The target was thymidylate kinase.

Target sequence: MARLILIDGPDNAGKTTMVRNILQISDRYELIDFPKRTDSGRFDIKSRNEVACFETMLEHLDPTKIYILDRGYISNWVYGLWRNKSVDLEEFEQYETDYLRLVDNHKVLTLILMRNNIDSSFKDDLISLSKEDFNYIISLFKTFANEHDIEQVQVLNHNGANKIKSVDANAQQRIISRVIKWAPRS

Starting minibinder sequence: MSRRRRRRRKKLKKEAKEVKKDFLKVIRDVIKDNKDNPEDVIKFLKFFKKLLLKILRRIMAKA

Folding the sequences together gives this model.
């Protein structure tokens, strides 16, 4: 049985900063560096995605470490459904089954970092998706989180002037405290 | 070498063999199922090799 922290959610929700902050807690935490996404989207290996391949080897990893996954089965479900737009139910049921197997077999803390929808005044040259597609992706993360009682957190607020602000001064620290309580030092 | 140390070394060699078996099964499946996308297979193999080496180094350090 391994200990995993799953950090998932839409782009620009603060995942990179959250992962960095968790890594700074101690050397017990280790980021799993999955292959970079292609310019066209998420890397996806047929029949056995990169997260499932990692899961196969998980029992062999150092059990004293806590492994952080920056995106995983939840992203595969969300972005897979968005890319297909016509439904291959068997493939998406497999990603959901994969997530449930992972959390059943291991000690898992799942955090979906949410953000508010973008509106017509929003401009961000780093986001290649249309407003409608981006907001649809946000809604899919929410749907998955609600279906599986996954903790949704918001640490950033994207106001109508394209300004990105922390929702409050302690938003990141509250999550760090949550992580520490979830896996206390002995 | 003591009886306890000899048993430990044999256990660690068995563990390394199981790791290599699991690794090769994954590689075989990925290559078979993704023949039409060799560039992504190469990116995956680089990642998965690093993972294997991390595991094997840990096992050898216990010996």
């Amino acid at each position: 049985m391994a200990r995993l922290i799953l950090i998932d959610g839409p782009d620009n929700a603060g995942k990179t900063t959250m992962v960095r902050n968790i890594l700074q807690i101690s050397d017990r935490y280790e980021l799993i560096d999955f292959p970079k996404r292609t310019d066209s989207g998420r890397f996806d290996i047929k029949s056995r995605n990169e997260v499932a391949c990692f899961e196969t080897m998980l029992e062999h990893l150092d059990p004293t470490k806590i492994y952080i996954l920056d995106r995983g089965y939840i992203s595969n479900w969300v972005y897979g459904l968005w890319r297909n737009k016509s439904v291959d139910l068997e493939e998406f049921e497999q990603y959901e089954t994969d997530y449930l197997r992972l959390v059943d077999n291991h000690k898992v803390l799942t955090l979906i970092l949410m953000r508010n929808n973008i509106d017509s005044s929003f401009k961000d040259d780093l986001i290649s998706l249309s407003k409608e597609d981006f907001n649809y992706i946000i809604s899919l993360f929410k749907t998955f989180a609600n279906e599986h009682d996954i903790e949704q957190v918001q640490v950033l607020n994207h106001n109508g002037a394209n300004k990105i602000k922390s929702v409050d001064a302690n938003a990141q620290q509250r999550i760090i405290s949550r992580v520490i309580k979830w896996a206390p030092r002995s | 070498m003591s009886r306890r140390r000899r048993r430990r070394r044999k256990k660690l060699k068995k563990e390394a063999k199981e790791v290599k078996k699991d690794f090769l099964k994954v590689i075989r499946d990925v290559i078979k199922d993704n023949k039409d996308n060799p560039e992504d297979v190469i990116k995956f193999l680089k990642f998965f090799k690093k993972l294997l080496l991390k595991i094997l180094r840990r096992i050898m350090a216990k010996a």

Every structure and every effect on binding described here was predicted by computation, and none was measured.

## Variant 1: D22W/D33Y/K54H

In the starting binder, which served as the first template, D22 and D33 of helix 1 hydrogen-bonded to target H60 and S47, respectively, and K54 of helix 2 formed a salt bridge with target E30. The predicted consequence of D22W/D33Y/K54H was far weaker binding. The variant could not be placed reliably on the target, so the loss could not be traced to any one polar contact.

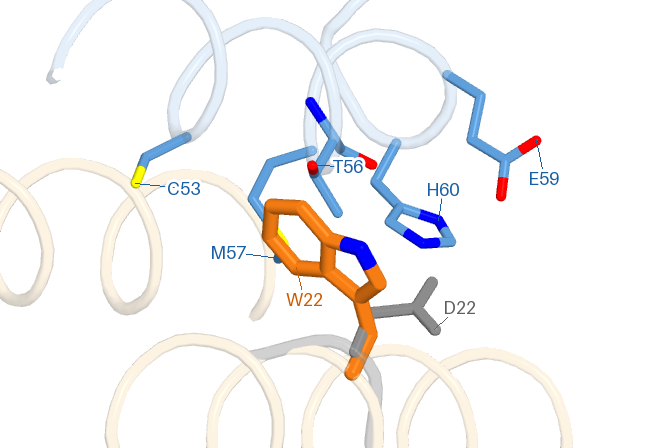
D22W overlaid on the template's pose, with the old side chain in gray, the new one in orange, and target residues including E59 and H60 in blue. In every panel, a dashed line is a polar contact in that particular model; the discussion ignores those that don't recur across predictions.

## Variant 2: F47L/R58A

On binder helix 2, F47 rested against target I32, D33, F34 and P35, while R58 formed a salt bridge with target D62. Versus the template, F47L/R58A was predicted to bind far worse. No dependable bound structure emerged. Losing the aromatic ring, the charge pair or both may have been responsible.

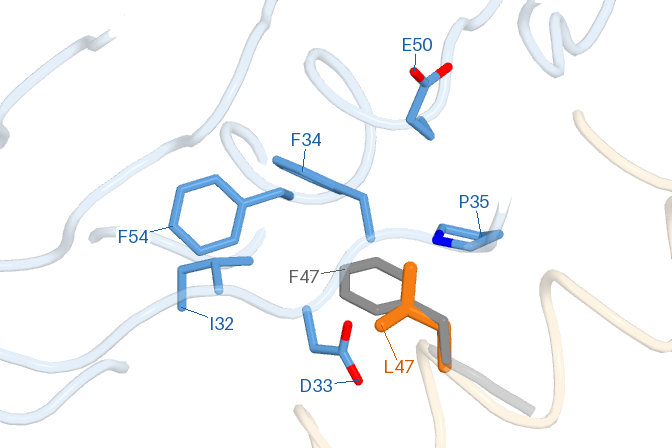
F47L overlaid on the template's pose, beside target I32, D33, F34 and P35.

## Variant 3: D22I/D36E/I55Q

Binder D22 hydrogen-bonded to target H60, the loop residue D36 grazed target K46, and I55 of helix 2 lay against target M57, H60 and L61. Under D22I/D36E/I55Q, modelled binding was much poorer. The binder's position became uncertain. A polar amide may have suited that largely nonpolar patch poorly, although isoleucine also could not supply the hydrogen bond of D22.

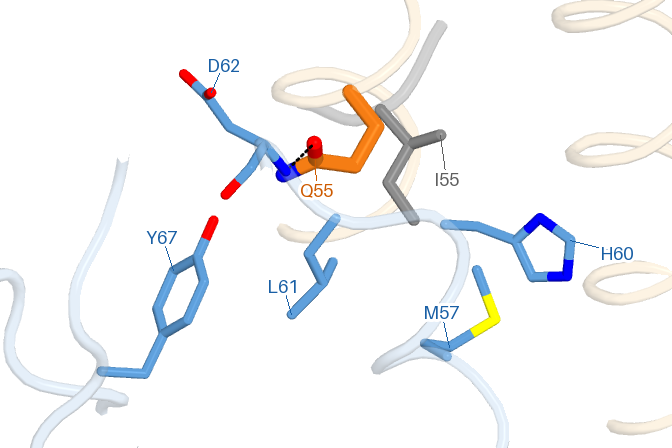
I55Q with target M57, H60 and L61.

## Variant 4: F47W/R58E

This pair enlarged the binder ring facing target residues 32 to 35 and reversed the charge facing target D62. Binding was evaluated for F47W/R58E, which was predicted neither to help nor to hurt appreciably, and the template was kept.

W47 retained the old contacts, reached target F54 and hydrogen-bonded to the backbone of target D33, while binder L51 lost contact with F54. E58 sat near the like charge of target D62. A gain at one site may have offset a loss at the other, or both effects may have been small.

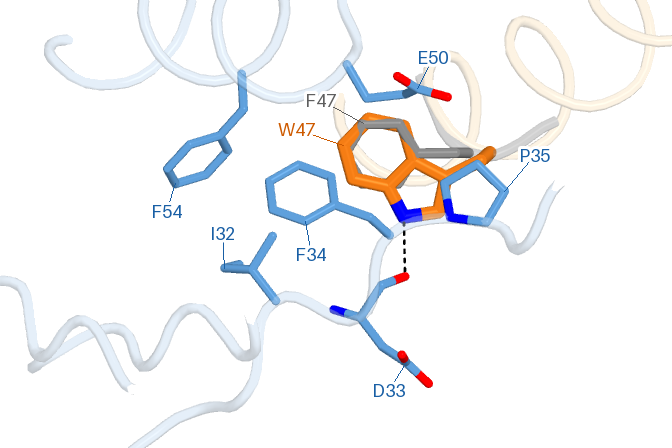
F47W with target I32, D33, F34, P35 and F54.

## Variant 5: V30Y/D40Y

Binder V30, on helix 1, touched target I45, and binder D40, on helix 2, touched target F43. The V30Y/D40Y variant, set against the template, was a weaker binder in the prediction.

The binder shifted, with Y30 meeting target N49 and E50, and Y40 hydrogen-bonding to target E50 and the P35 backbone. Binder N34 lost its hold on target I45 and K46. The bulky rings probably made their new contacts at the expense of the existing fit.

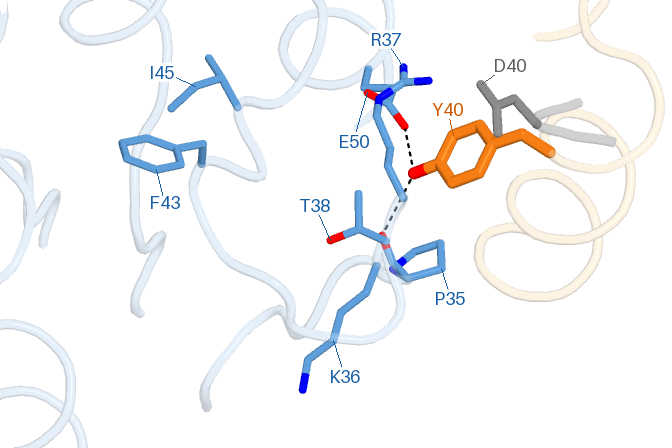
D40Y with target P35, R37, F43 and E50.

## Variant 6: F47L/R58L

Leucine replaced both binder F47, which covered target residues 32 to 35, and binder R58, the partner of target D62. For F47L/R58L, the computed result was a large loss of binding. Again there was no trustworthy bound structure. A larger nonpolar residue at position 58 evidently could not rescue the loss seen in variant 2.

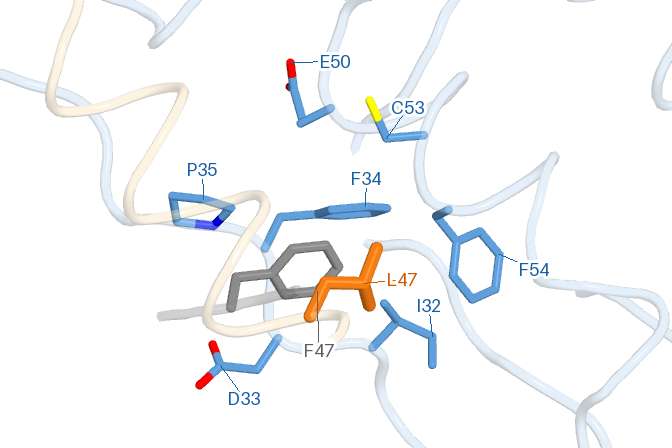
F47L superimposed on the template's pose, near target F34, P35 and F54.

## Variant 7: V19H/F47I/I55N

Binder V19, on helix 1, touched target H60, while F47 met target residues 32 to 35 and I55 met target M57, H60 and L61. Compared with the template, V19H/F47I/I55N was expected to bind worse.

In a shifted pose, H19 only brushed target R101, I47 retained only target P35, and N55 lost target M57 while bonding to the backbone of target D62. Binder D22 lost its bond to target H60. Reduced packing by helix 2 was one plausible cause.

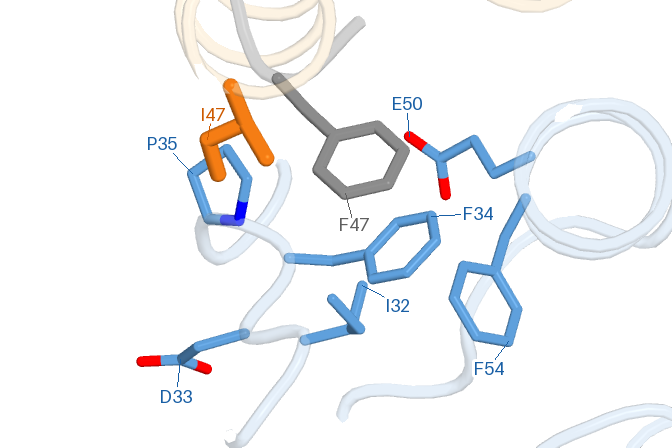
F47I with target I32, D33, F34 and P35.

## Variant 8: E18S/F47Y/I55Y

Serine replaced binder E18, a helix 1 residue that skimmed target H60. Tyrosines replaced F47, beside target residues 32 to 35, and I55, beside target M57, H60 and L61. Under E18S/F47Y/I55Y, predicted binding was worse.

S18 made no lasting contact. Y47 kept most of the old packing and bonded to the backbone of target D33, but Y55 touched only target H60. The binder moved and lost contacts with target I45, perhaps because a ring fitted poorly at position 55.

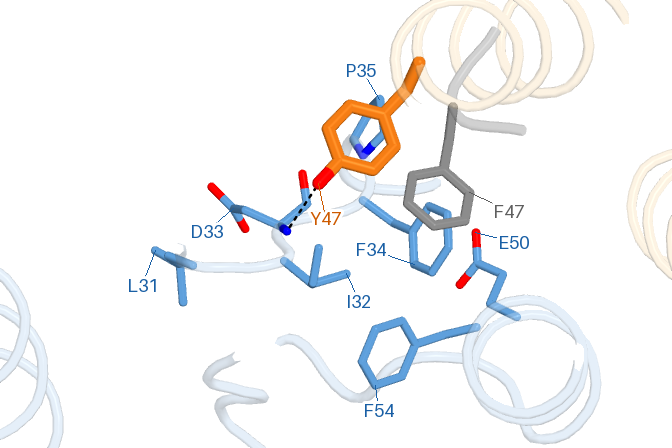
F47Y with target D33, F34 and P35.

## Variant 9: V19A/F47W/L51Q

Binder V19 touched target H60, F47 covered target residues 32 to 35, and L51, a helical turn further on, lay against target F54, M57 and L61. The V19A/F47W/L51Q variant, set against the template, was predicted to be a far stronger binder and became the new template.

A19 still touched target H60, W47 met target D33, F34, P35 and M57, and Q51 kept only M57. Binder F23 gained target T56 and M57, and D22 now also leaned on target H60, although the salt bridge of binder K54 was among the contacts lost. Trimming position 19 may have let helix 1 settle closer, and flexible glutamine may have accommodated the larger ring. Tryptophan had brought no net gain in variant 4, so the credit belonged to the combination.

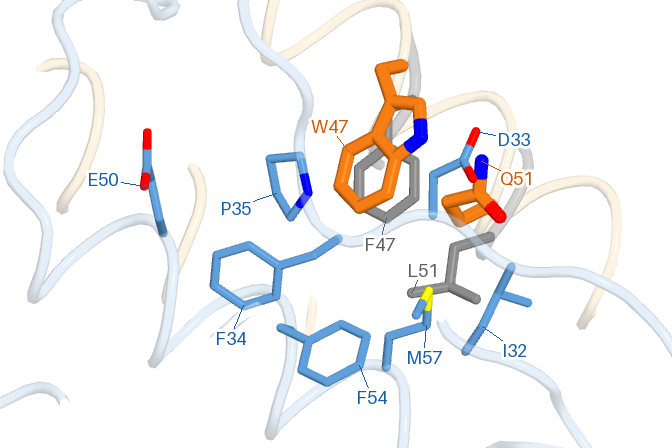
F47W and L51Q with target D33, F34, P35, F54 and M57.

## Variant 10: L12A/L52M

Neither binder L12, on helix 1, nor L52, on helix 2, had a consistent contact with the target. The predicted consequence of L12A/L52M was improved binding, and both substitutions were carried into the template.

The new residues also made no lasting target contact. Elsewhere, binder F23 exchanged target M57 for H60, W47 gained target F43, and F48 regained target M57. A small adjustment between the helices was conceivable, but the contacts offered no direct explanation.

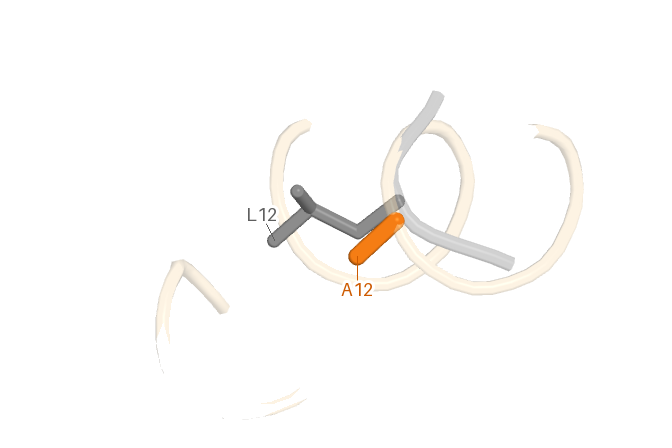
L12A, with no target residue near enough to be drawn.

## Variant 11: D22L/N37Y

Binder D22 leaned on target H60 and hydrogen-bonded to it, while the loop residue N37 lightly touched target D44. Versus the template, D22L/N37Y bound far worse in the prediction.

Neither new side chain engaged the target, and the binder shifted so that A19 and F23 also left target H60. Because a leucine side chain cannot hydrogen-bond, the result suggested that D22 helped to position helix 1, though N37Y may have contributed.

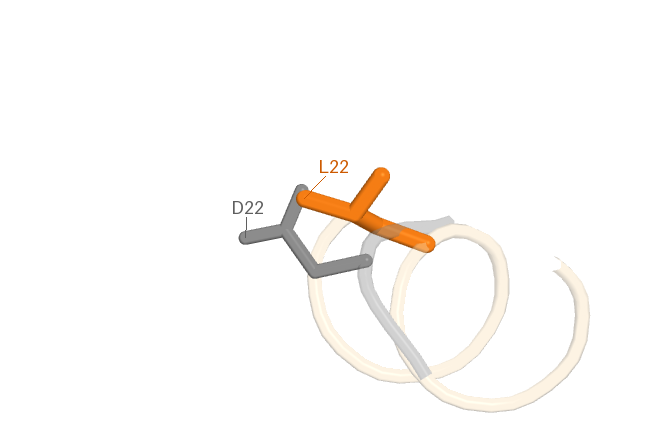
D22L, with the old binder laid onto the new pose and no target residue close enough to show.

## Variant 12: A19Q/R58H

Binder A19 sat against target H60. In this template, R58 formed a salt bridge with target E30, lay along target D62 and hydrogen-bonded to target Y67. Under A19Q/R58H, computed binding was much weaker.

The pose changed, leaving Q19 with only glancing contacts and D22 detached from target H60. H58 touched target L61 and D62 without arginine's polar bonds. Crowding at position 19 and shorter reach at position 58 were both plausible causes.

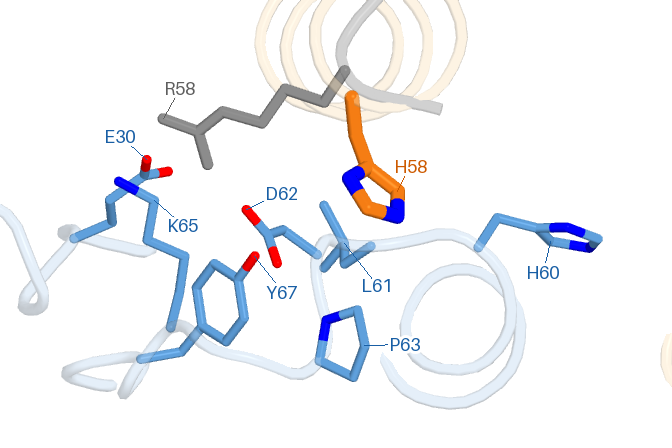
R58H with target E30, L61, D62 and Y67.

## Variant 13: K10R/R58Q/I59R

Binder K10, on helix 1, had no regular target partner, R58 engaged target E30, D62 and Y67, and its neighbour I59 grazed target H60. Binding was evaluated for K10R/R58Q/I59R, which left the prediction about the same, so the template stood.

R10 remained unengaged, Q58 hydrogen-bonded to target E30, and R59 bonded to the backbone of target H60. These bonds may have compensated for the lost salt bridge.

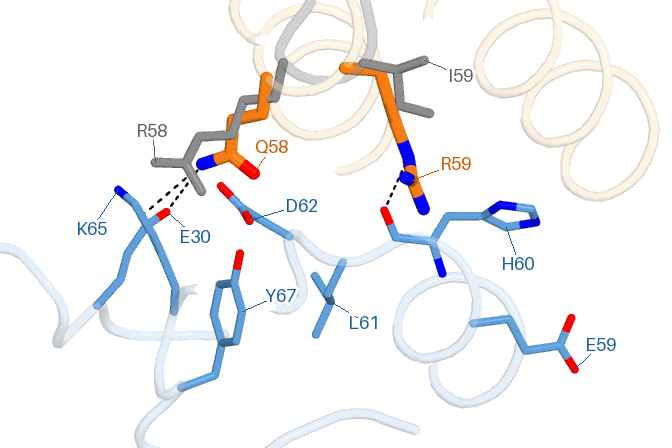
R58Q and I59R with target E30, H60, D62 and Y67.

## Variant 14: D33N/R58S

Binder D33 formed a salt bridge with target R48 and hydrogen bonds with target N49 and, through the backbone, K46. Binder R58 spanned target E30, D62 and Y67. Set against the template, the D33N/R58S variant was modelled as a far weaker binder.

N33 kept only target N49, and S58 scarcely reached target D62. Binder N34 also lost target I45 and K46. Removing charge pairs from both ends of the interface probably loosened the fit.

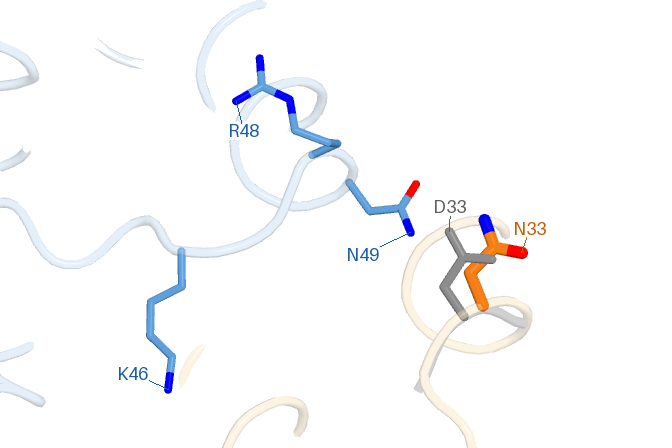
D33N with target K46, R48 and N49.

## Variant 15: E18H/N34F

Binder E18 brushed target H60, while the loop residue N34 rested on target I45 and hydrogen-bonded to target N49 and the K46 backbone. For E18H/N34F, the predicted result was a steep fall in binding. No reliable complex was obtained. Loss of the N34 amide was the likelier cause, since phenylalanine could not reproduce its bonds, but the two substitutions were not tested separately.

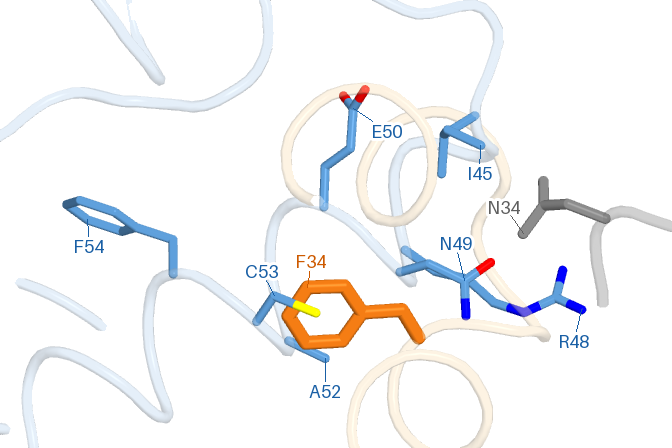
N34F overlaid on the template's pose, near target I45, R48 and N49.

## Variant 16: A19L/D40H/I59F

Binder A19 touched target H60, which I59 only skimmed. Binder D40 lay against target F43 and D44, bonding to the D44 backbone despite their like charges. Relative to the template, A19L/D40H/I59F was expected to bind far worse.

The binder shifted, with H40 meeting target P35, R37 and E50, much as Y40 had in variant 5. F59 made no stable contact. L19 kept target H60, but binder D22 and F23 lost it. Added bulk at position 19 or 40 may have displaced the helices.

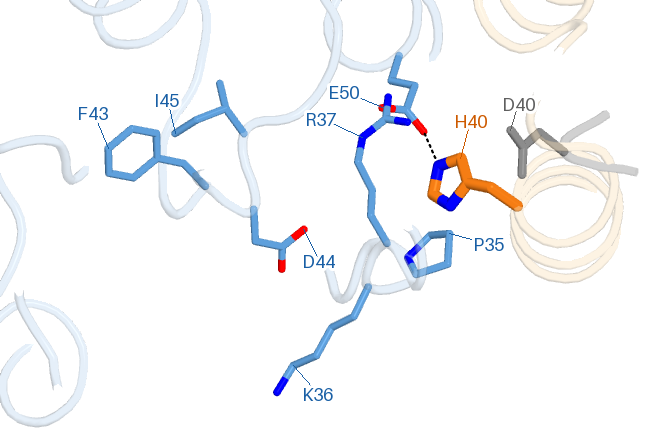
D40H with target P35, R37, F43, D44 and E50.

## Variant 17: E18K/I42K

Binder E18 made only marginal contact with target H60, and I42, on helix 2, had no persistent target partner. Under E18K/I42K, predicted binding was essentially unaffected, and the template was retained. K18 still grazed target H60 and K42 stayed clear, so both sites were probably too peripheral for the new charges to matter.

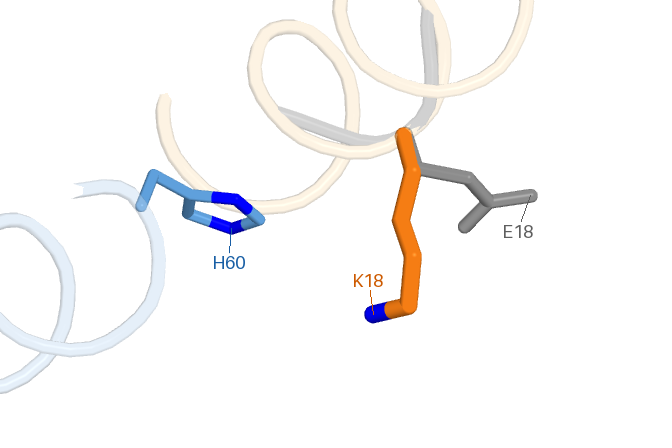
E18K with target H60.

## Variant 18: F23H/F44Y

Binder F23 lay against target T56 and H60, and F44, on helix 2, nestled among target P35, F43, I45, E50 and C53. Binding was evaluated for F23H/F44Y, which was predicted to hurt it severely. The variant had no well-defined position on the target. An added hydroxyl may have crowded the site of binder F44, or the more polar histidine may have packed less well than F23.

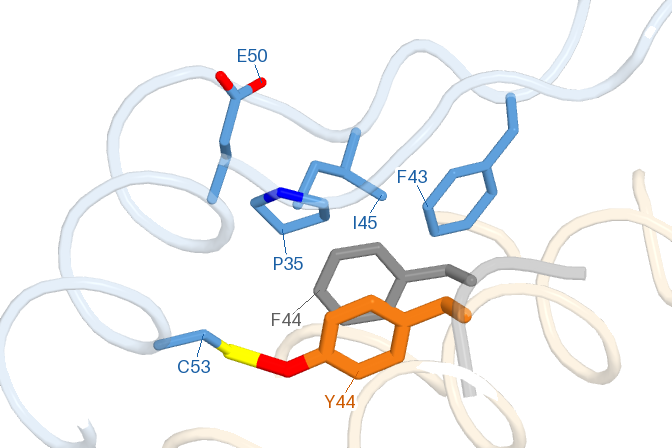
F44Y with target P35, F43, I45, E50 and C53.

## The final design and the target's preferences

The best design was variant 10, which carried L12A/V19A/F47W/L51Q/L52M and was predicted to bind far better than the starting binder.

Final sequence: MSRRRRRRRKKAKKEAKEAKKDFLKVIRDVIKDNKDNPEDVIKFLKWFKKQMLKILRRIMAKA

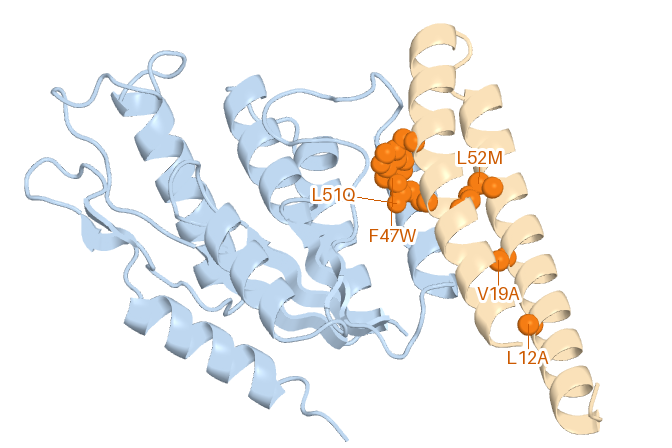
The final complex, with the target in pale blue, the binder in pale orange and the side chains that differ from the start as orange spheres.

The predictions favored a nonpolar core on binder helix 2. F44 sat among target P35, F43, I45 and C53, W47 covered target D33 to P35 and F43, F48 met target C53 and M57, and I55 met target M57, H60 and L61. Tryptophan at position 47 did best alongside glutamine at 51 and a small alanine at 19. On helix 1, A19, the hydrogen-bonding D22 and F23 gathered around target H60, while V26 covered target A52, C53 and T56. The pair A12 and M52 appeared to help indirectly.

At the edges, the predictions favored specific polar partners: an acid at binder position 33 for target R48, an amide at 34 for target K46 and N49, and aspartate at 40 for the target D44 backbone. Arginine at 58 suited target E30 and Y67, although glutamine was tolerated in a variant that also carried R59.

The predictions disfavored variants with larger residues at binder position 19, nonpolar residues at 22, rings at 34 or 40, aliphatic residues at 47, replacements for I55, or more polar rings at 23 and 44 together. Because every variant combined substitutions, these preferences for single positions remained inferences.